# Mutating a nanobody against a DUF1450 protein

The target was a DUF1450 domain-containing protein from Alicyclobacillus. Its modelled binding site spanned a patch of beta strands, the neighbouring helices and loops, and the C-terminal tail.

Target sequence: MNVDLEWCVKNAPTGVREAIERVRAERPGVTVRKYACVEQCGLCARGPFALVGGAVVAAERPECLAQRLLAAIDEATGGIGHSRLPST

The binder was a 123-residue nanobody, numbered here sequentially rather than by an antibody scheme.

Starting sequence: EVQLVESGGRLVRTGGSLRLSCAASGFTSDDIAIGWFRQAPGKEREVVAAILLNIGFPWHADFVKGRFTISRDNAKNTVYLQMNSLKPEDTAVYYCAAVGEVIRLNPKDYDYWGQGTQVTVSS

Modelled complex:
Amino acid sequence: MNVDLEWCVKNAPTGVREAIERVRAERPGVTVRKYACVEQCGLCARGPFALVGGAVVAAERPECLAQRLLAAIDEATGGIGHSRLPST
Amino acid sequence: EVQLVESGGRLVRTGGSLRLSCAASGFTSDDIAIGWFRQAPGKEREVVAAILLNIGFPWHADFVKGRFTISRDNAKNTVYLQMNSLKPEDTAVYYCAAVGEVIRLNPKDYDYWGQGTQVTVSS
Repeated sequence: MNVDLEWCVKNAPTGVREAIERVRAERPGVTVRKYACVEQCGLCARGPFALVGGAVVAAERPECLAQRLLAAIDEATGGIGHSRLPST
Repeated sequence: EVQLVESGGRLVRTGGSLRLSCAASGFTSDDIAIGWFRQAPGKEREVVAAILLNIGFPWHADFVKGRFTISRDNAKNTVYLQMNSLKPEDTAVYYCAAVGEVIRLNPKDYDYWGQGTQVTVSS
């Protein structure tokens, strides 16, 4: 089962590449796509981010991003159902 | 109960500015994304901007880049859309919506929606 992990080269100064490499090592079945210029790249200086199945995953630091990406990949590839907001 | 209440929509002239607010309540966590969407007459609802509420990470659609800015207050219960250099093409009902943990770009993925606020930009 494949999910796309997409990231933007203009986001590299945030350290996103480090997170992508960890995801590749820990989930070798994921398809990683690198883009030079996509619509989402307009925010590349704000922090590390990547897309999993079209959802924008972001964090303050690359190590935190890696953890969030792994969780998002697991959810998209057959984990427990999609997130839903809990109600009070 | 989760509630999203938009405010601030009104009539403005081309080139004008407007700030929309989305008051969010009833969430058990601030690990959510809040998005602004719009729907013009005869068109499908489309994403304008979104924000991860807990860390303030913003995302903006390319068609509004440089004109609209999403932000949130320090208490993390109100999300704003600052709209500058408004054009007649920006006329629409603007909605805020919420979903868990990550920014979704497809309106179908959002769990909770506000009632909408009308923005009208005259020539």

All structures and binding effects described here were computed, not measured.

In the starting model, the binder's CDR2 loop lay across target residues including R46, F49 and A58, while CDR3 ran along the target's A55–V57 strand. Binder residues F27, I32 and Y112 gathered around L85 in the target's tail, and binder D31 formed a salt bridge with target R68. Each variant was built on and compared with the baseline, meaning the best design up to that point.

## I55F+Y112H

I55F+Y112H was predicted to weaken binding sharply. Binder I55 had rested against target A59 and E60, and binder Y112 against target L85. With a bulkier side chain at the first site and a smaller, more polar ring at the second, the nanobody could not be placed reliably. Either mutation could have been responsible, and neither was kept.

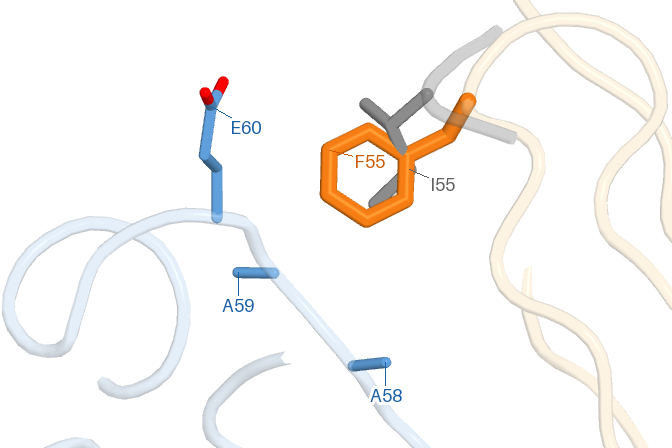
I55F beside target A58, A59 and E60, with the old side chain in gray, the new one in orange and target residues in blue. In every panel, a dashed line is a polar contact in that particular model; only those that persist from model to model count as bonds in the text.

## I103R

With I103R introduced, the prediction was much looser binding. In CDR3, I103 had made a backbone-to-backbone hydrogen bond with target V56 and also packed against it. The variant had no dependable binding geometry. Arginine offers the same backbone groups, so its long, charged side chain was the likelier problem beside a valine.

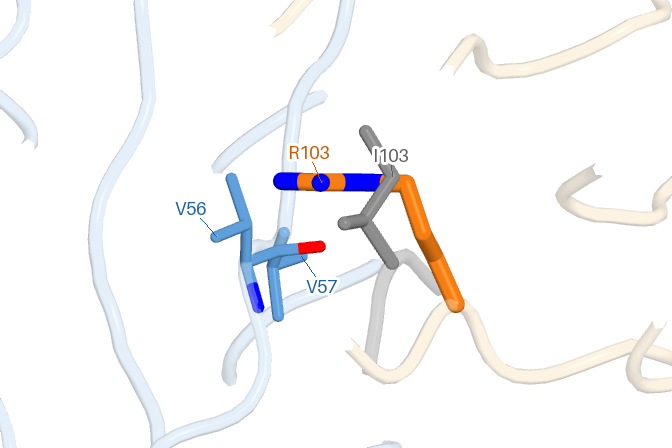
I103R near target V56 and V57, with the variant overlaid on the baseline's pose.

## G26L

G26L was flagged for a predicted affinity loss. G26, in CDR1, had no persistent contact with the target, and the variant's placement was uncertain, so contacts did not explain the result. Glycine may have allowed a loop shape that positioned the neighbouring F27.

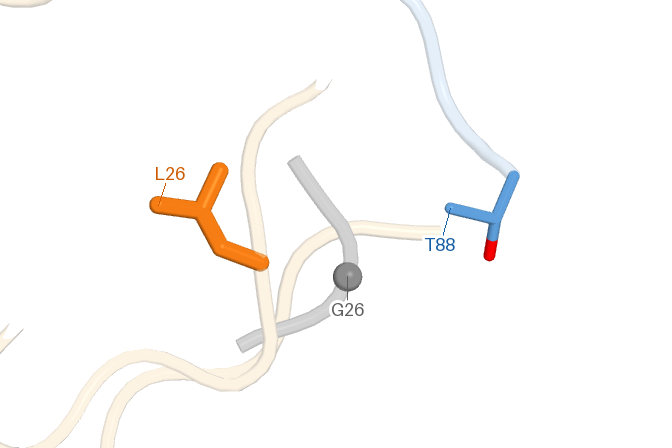
G26L near target T88, with the variant overlaid on the baseline's pose.

## Y112W

Y112W greatly weakened predicted binding. The binder's tyrosine had leaned on target L85, whereas the tryptophan variant gave no trustworthy complex. Both residues are aromatic, but the larger double ring may have fitted poorly where binder F27 and I32 also met that leucine.

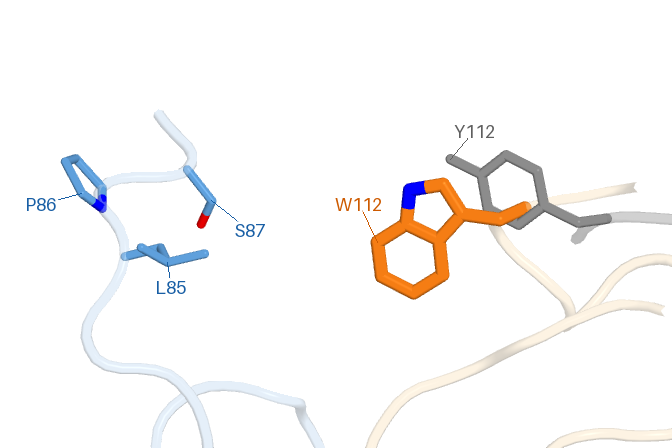
Y112W beside target L85, P86 and S87.

## F57A+Y112L

Introducing F57A+Y112L gave far looser modelled binding. Binder F57 had spread across target R46, G47, F49 and A58, a surface that alanine is too small to cover. Y112L also removed a ring from beside target L85. No convincing arrangement emerged, plausibly because packing was lost at one or both sites, and the starting design remained the baseline.

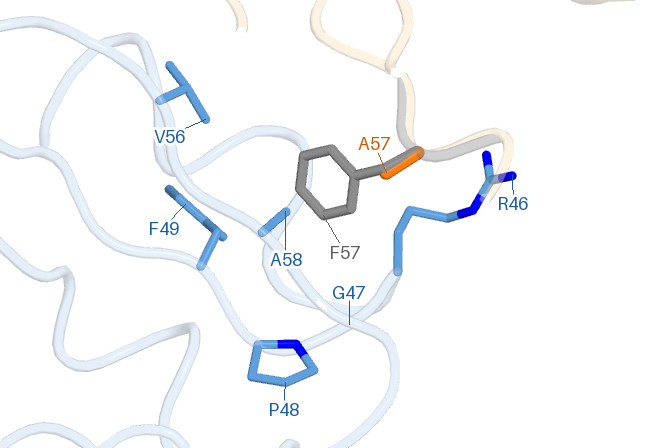
F57A among target R46, G47, F49 and A58, overlaid on the baseline's pose.

## E101A

E101A registered a predicted affinity gain. In CDR3, E101 had only grazed target R68, despite their opposite charges. With alanine there, the binder's backbone hydrogen-bonded to R68, and elsewhere the backbone of binder H60 gained a hydrogen bond to target Q40.

A glutamate is costly to draw out of water unless it finds a good partner, and trimming this one may have let the main chain approach the arginine. E101A was carried forward in the new baseline.

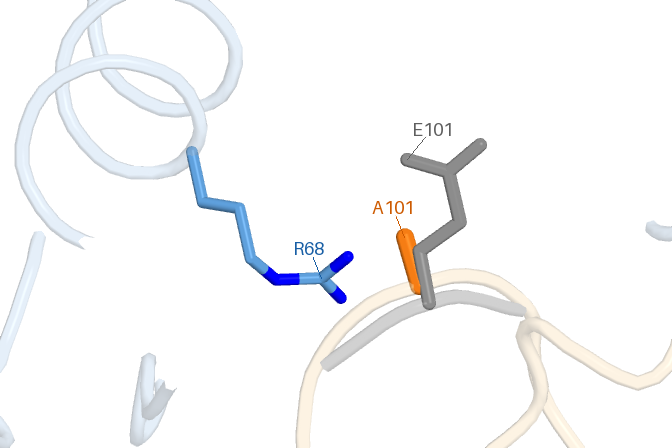
E101A beside target R68.

## G100E

G100E weakened computed binding considerably. Binder G100 had brushed target L85, and glutamate made no lasting target contact in its place. The mutation probably put bulk and an unpaired charge where the loop could use neither.

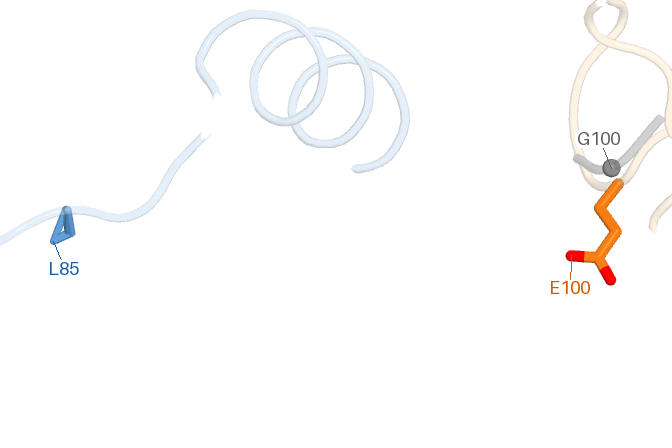
G100E beside target L85.

## G100F

With G100F in place, predicted binding was much looser. Phenylalanine might seem a natural partner for target L85, but glycine's light contact gave way to an unreliable complex. Since both a charged and a hydrophobic replacement fared badly, binder position 100 probably depended on glycine's small size or backbone freedom.

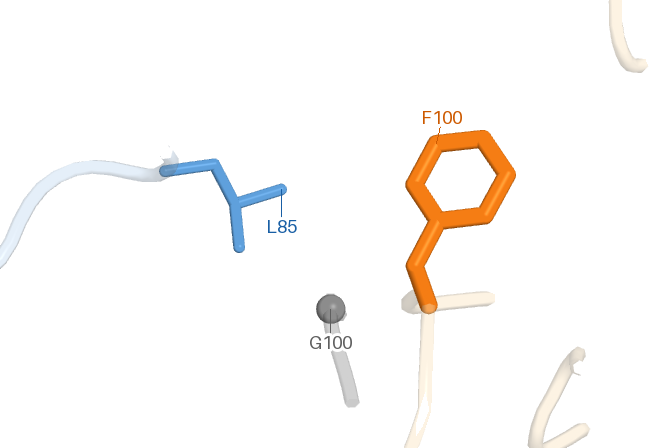
G100F beside target L85.

## G26Q

G26Q drew a flag for a large predicted affinity loss. The binder's glycine again had no stable target contact to lose, and the variant could not be docked with certainty. Polar glutamine and nonpolar leucine had now both hurt, which pointed tentatively to the shape of CDR1.

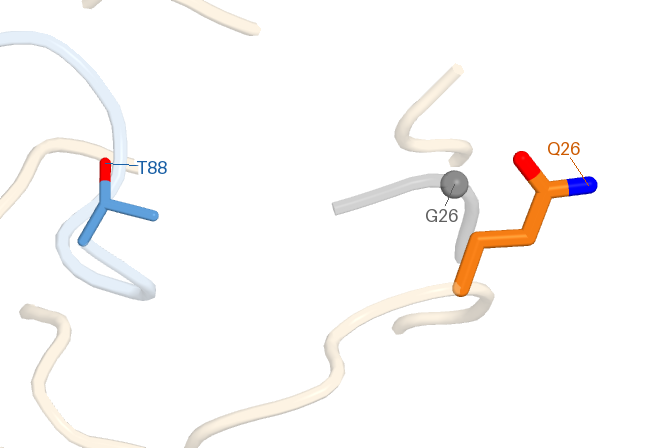
G26Q near target T88.

## D111L

D111L was predicted to weaken binding. In the baseline, binder D111 lay against target R84 and L85, forming a salt bridge with the arginine and a hydrogen bond to the leucine's backbone. L111 instead rested on target S83. A hydrocarbon side chain can make neither polar interaction, and the new packing apparently did not compensate.

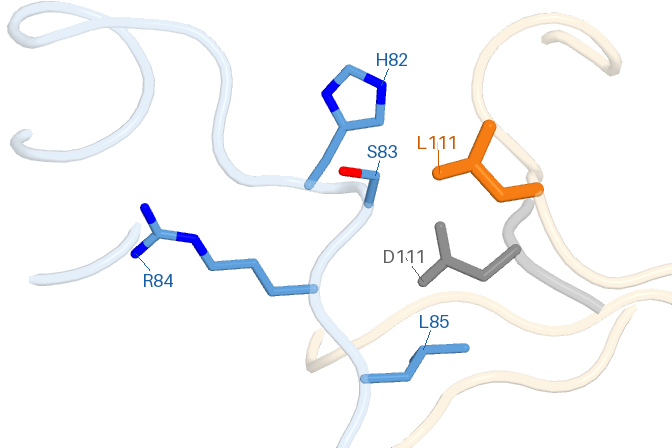
D111L beside target H82, S83, R84 and L85.

## D31E

Introducing D31E produced much looser computed binding. Binder D31 had formed a salt bridge with target R68, whereas E31 merely skimmed target L85. Binder W59 also lost its packing against target L43. The charge was unchanged, so the extra methylene probably carried the carboxylate out of position.

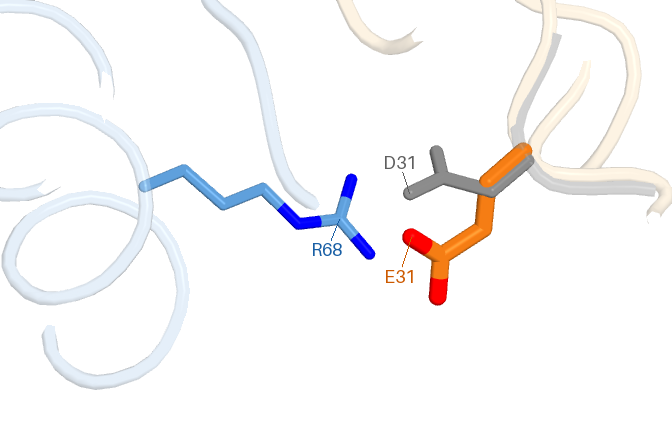
D31E beside target R68.

## V99A

V99A was flagged for a steep drop in predicted affinity. Binder V99 had made only glancing contact with target L85, yet the alanine variant had no well-defined placement. So slight a contact hardly explained the loss, and valine may instead have supported the base of CDR3.

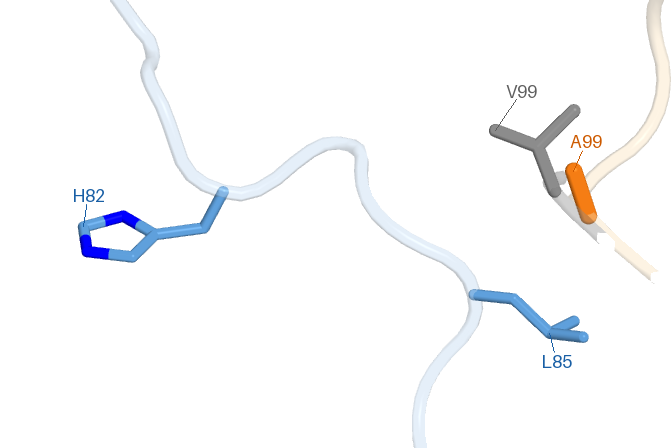
V99A near target H82 and L85.

## V99I+A101D

V99I+A101D severely weakened modelled binding. It enlarged binder V99, at the fringe of target L85, and returned an acid to position 101, whose backbone had bonded to target R68. The resulting complex was too uncertain to interpret. Aspartate may have undone the benefit of E101A, but the mutations were not tested separately.

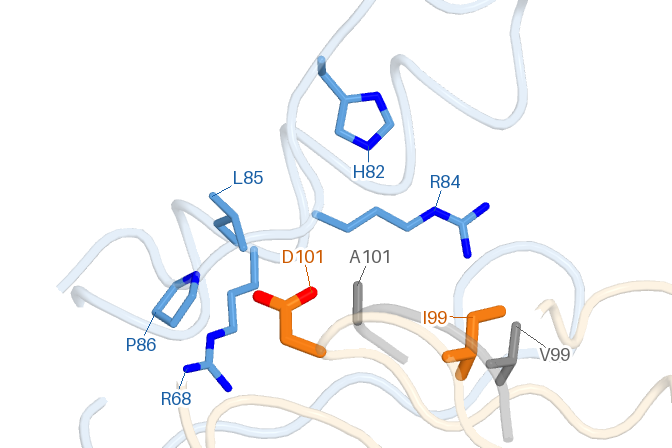
A101D and V99I near target R68, H82, R84 and L85.

## I55V

Once I55V was introduced, expected binding became far looser. In this baseline, binder I55 lay along target A58, A59 and E60. Valine is only a carbon smaller, but it left the nanobody without a reliable fit, suggesting that isoleucine's reach mattered here.

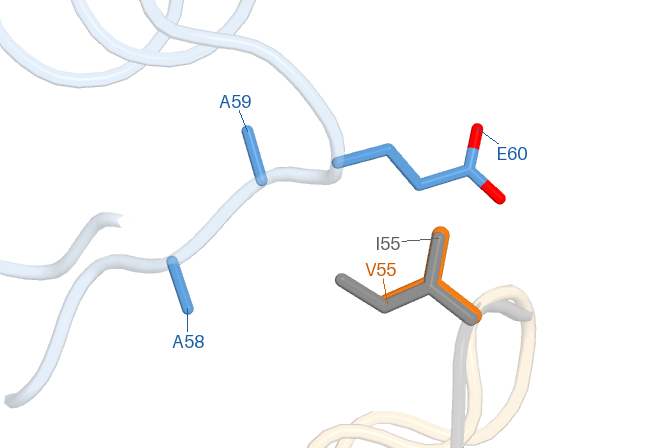
I55V beside target A58, A59 and E60, overlaid on the baseline's pose.

## F27Y+I103V

F27Y+I103V registered a large predicted affinity loss. The first mutation added a hydroxyl to the binder ring touching target L85, and the second shortened the side chain against target V56. The variant's position was unresolved. A buried hydroxyl or thinner packing could each have been costly, and the baseline still carried only E101A.

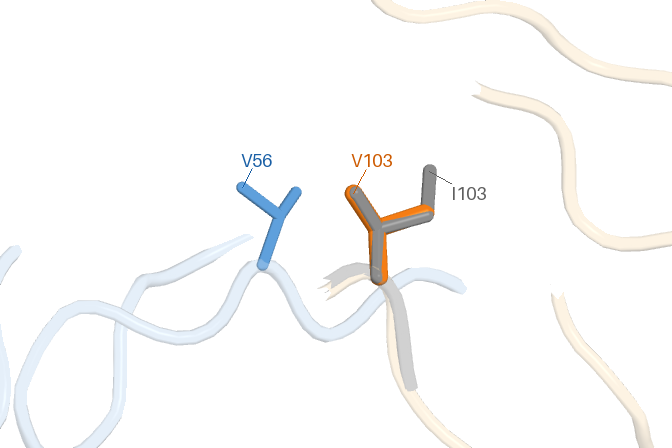
I103V beside target V56, overlaid on the baseline's pose.

## L105K

L105K improved predicted binding. In CDR3, L105 had scarcely reached target G54 and V56, while lysine made a hydrogen bond to the backbone of G54. Its flexible chain ends in an amino group well suited to a backbone carbonyl, which may explain the gain even though binder W59 lost contact with target L43. L105K joined E101A in the baseline.

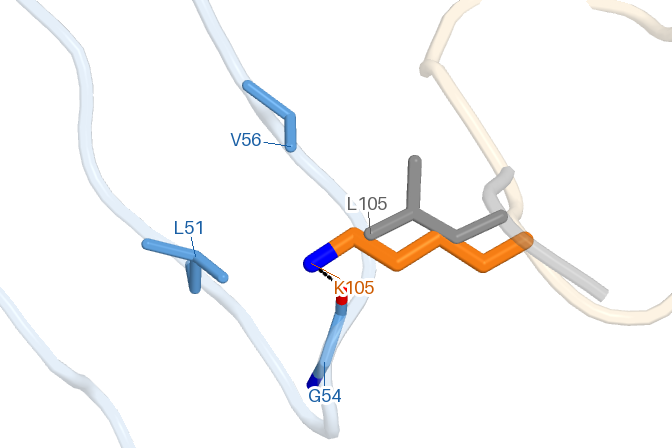
L105K near target L51, G54 and V56.

## G56Y+I103D

With G56Y+I103D, the prediction was much looser binding. Binder G56 had lightly touched target R46, and binder I103 had held target V56 through both packing and a backbone hydrogen bond. No credible complex remained. Tyrosine may have crowded CDR2, or aspartate may have suited the hydrophobic contact as poorly as arginine seemed to.

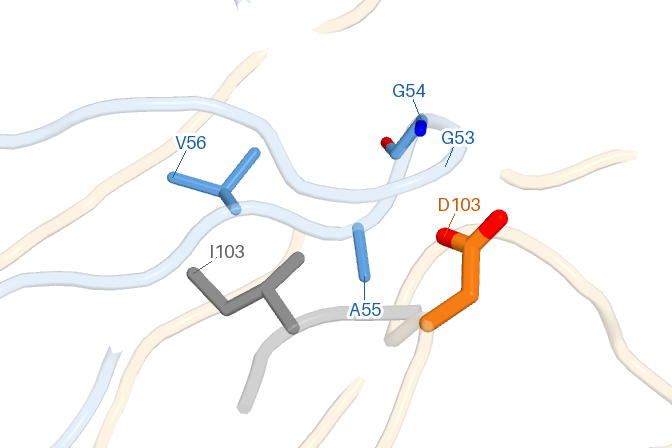
I103D beside target G54, A55 and V56, overlaid on the baseline's pose.

## F57I+V99A

F57I+V99A raised a flag for a major loss of computed affinity. At this stage binder F57 sat against target L43, F49 and A58, and binder V99 against target H82. The variant could not be positioned dependably. V99A had already been damaging alone, so the result said little about whether isoleucine could replace the ring.

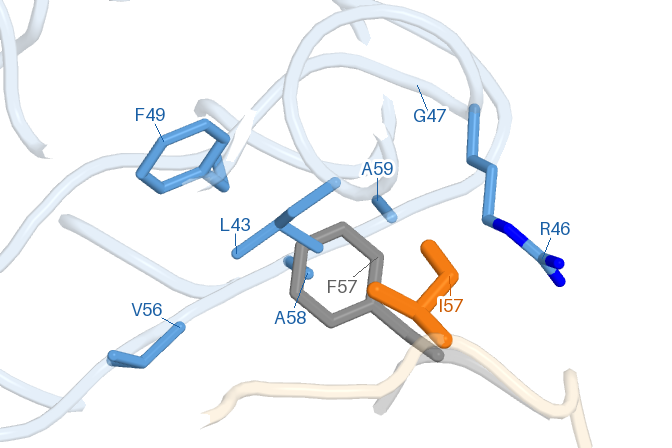
F57I among target L43, R46, F49 and A58.

## V102Y+D111Q

V102Y+D111Q was predicted to improve binding. Binder Y102 kept valine's contact with target V57 and extended to A72 on a target helix. Binder Q111 gave up the salt bridge and packing with target R84, but retained both the packing against target L85 and the hydrogen bond to its backbone, which D111L had lost.

Other contacts with the tail shifted too. Binder V99 now packed against target S83, and binder G100 hydrogen-bonded to that serine, including backbone to backbone. Binder R104 and D109 lost their contacts with target H82.

Tyrosine's reach and the new backbone pairing may have outweighed the losses, though neither mutation could be credited alone. Both entered the baseline.

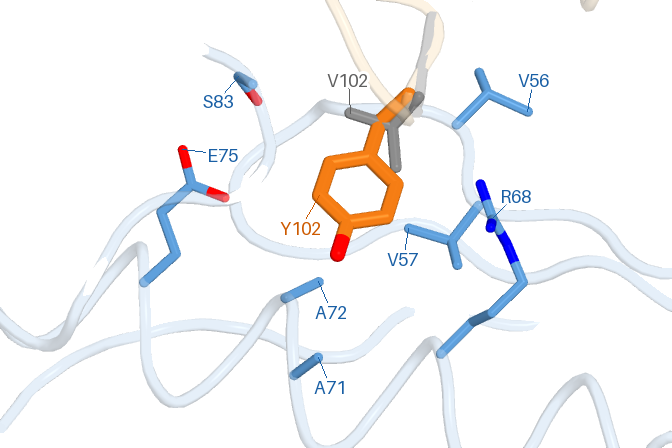
V102Y among target V57, R68, A72 and E75.

## The final design: E101A+V102Y+L105K+D111Q

The best design overall carried these four mutations, all in CDR3. Its predicted binding was far better than the starting design's, and its interface was modelled with confidence.

Final sequence: EVQLVESGGRLVRTGGSLRLSCAASGFTSDDIAIGWFRQAPGKEREVVAAILLNIGFPWHADFVKGRFTISRDNAKNTVYLQMNSLKPEDTAVYYCAAVGAYIRKNPKDYQYWGQGTQVTVSS

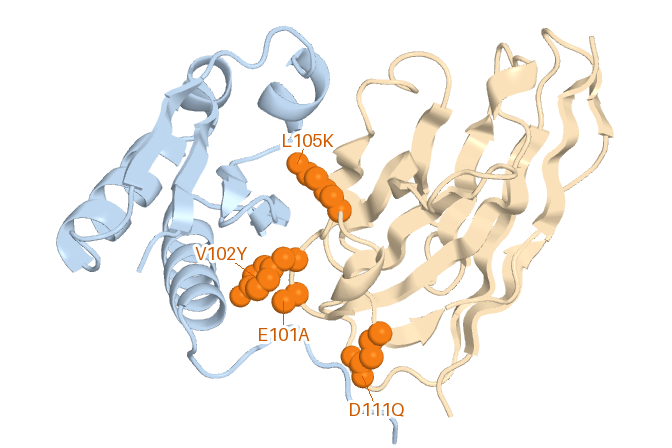
The final complex, with the target in pale blue, the binder in pale orange and the side chains that differ from the start as orange spheres.

## What this target wants from a binder

Along the target's V56–E60 stretch, the predictions favored closely fitted hydrophobic side chains. Binder I103 paired with target V56, binder I55 covered A58 to E60, and binder F57 spanned A58 and the patch around F49. A tyrosine at binder position 102, tested only alongside Q111, linked the strand to a helix.

At the target's tail, they favored surrounding L85 with binder F27, I32 and Y112, with a hydrogen-bonding side chain at 111 to reach its backbone. A salt bridge to target R84 was not required in the best design.

Around target R68, the preferred combination was a short aspartate at binder position 31 and a small alanine at 101, which bonded through its backbone. Lysine was favored over leucine at 105, although its hydrogen bond to target G54 was not among the final design's main contacts.

The predictions argued against replacing binder G26 or G100, shrinking V99 or I55, putting charge at 103, or placing leucine at 111. Even conservative swaps such as D31E and Y112W were costly in the models. The favored designs kept the existing hydrophobic contacts and added backbone hydrogen bonds where CDR3 had been only loosely engaged.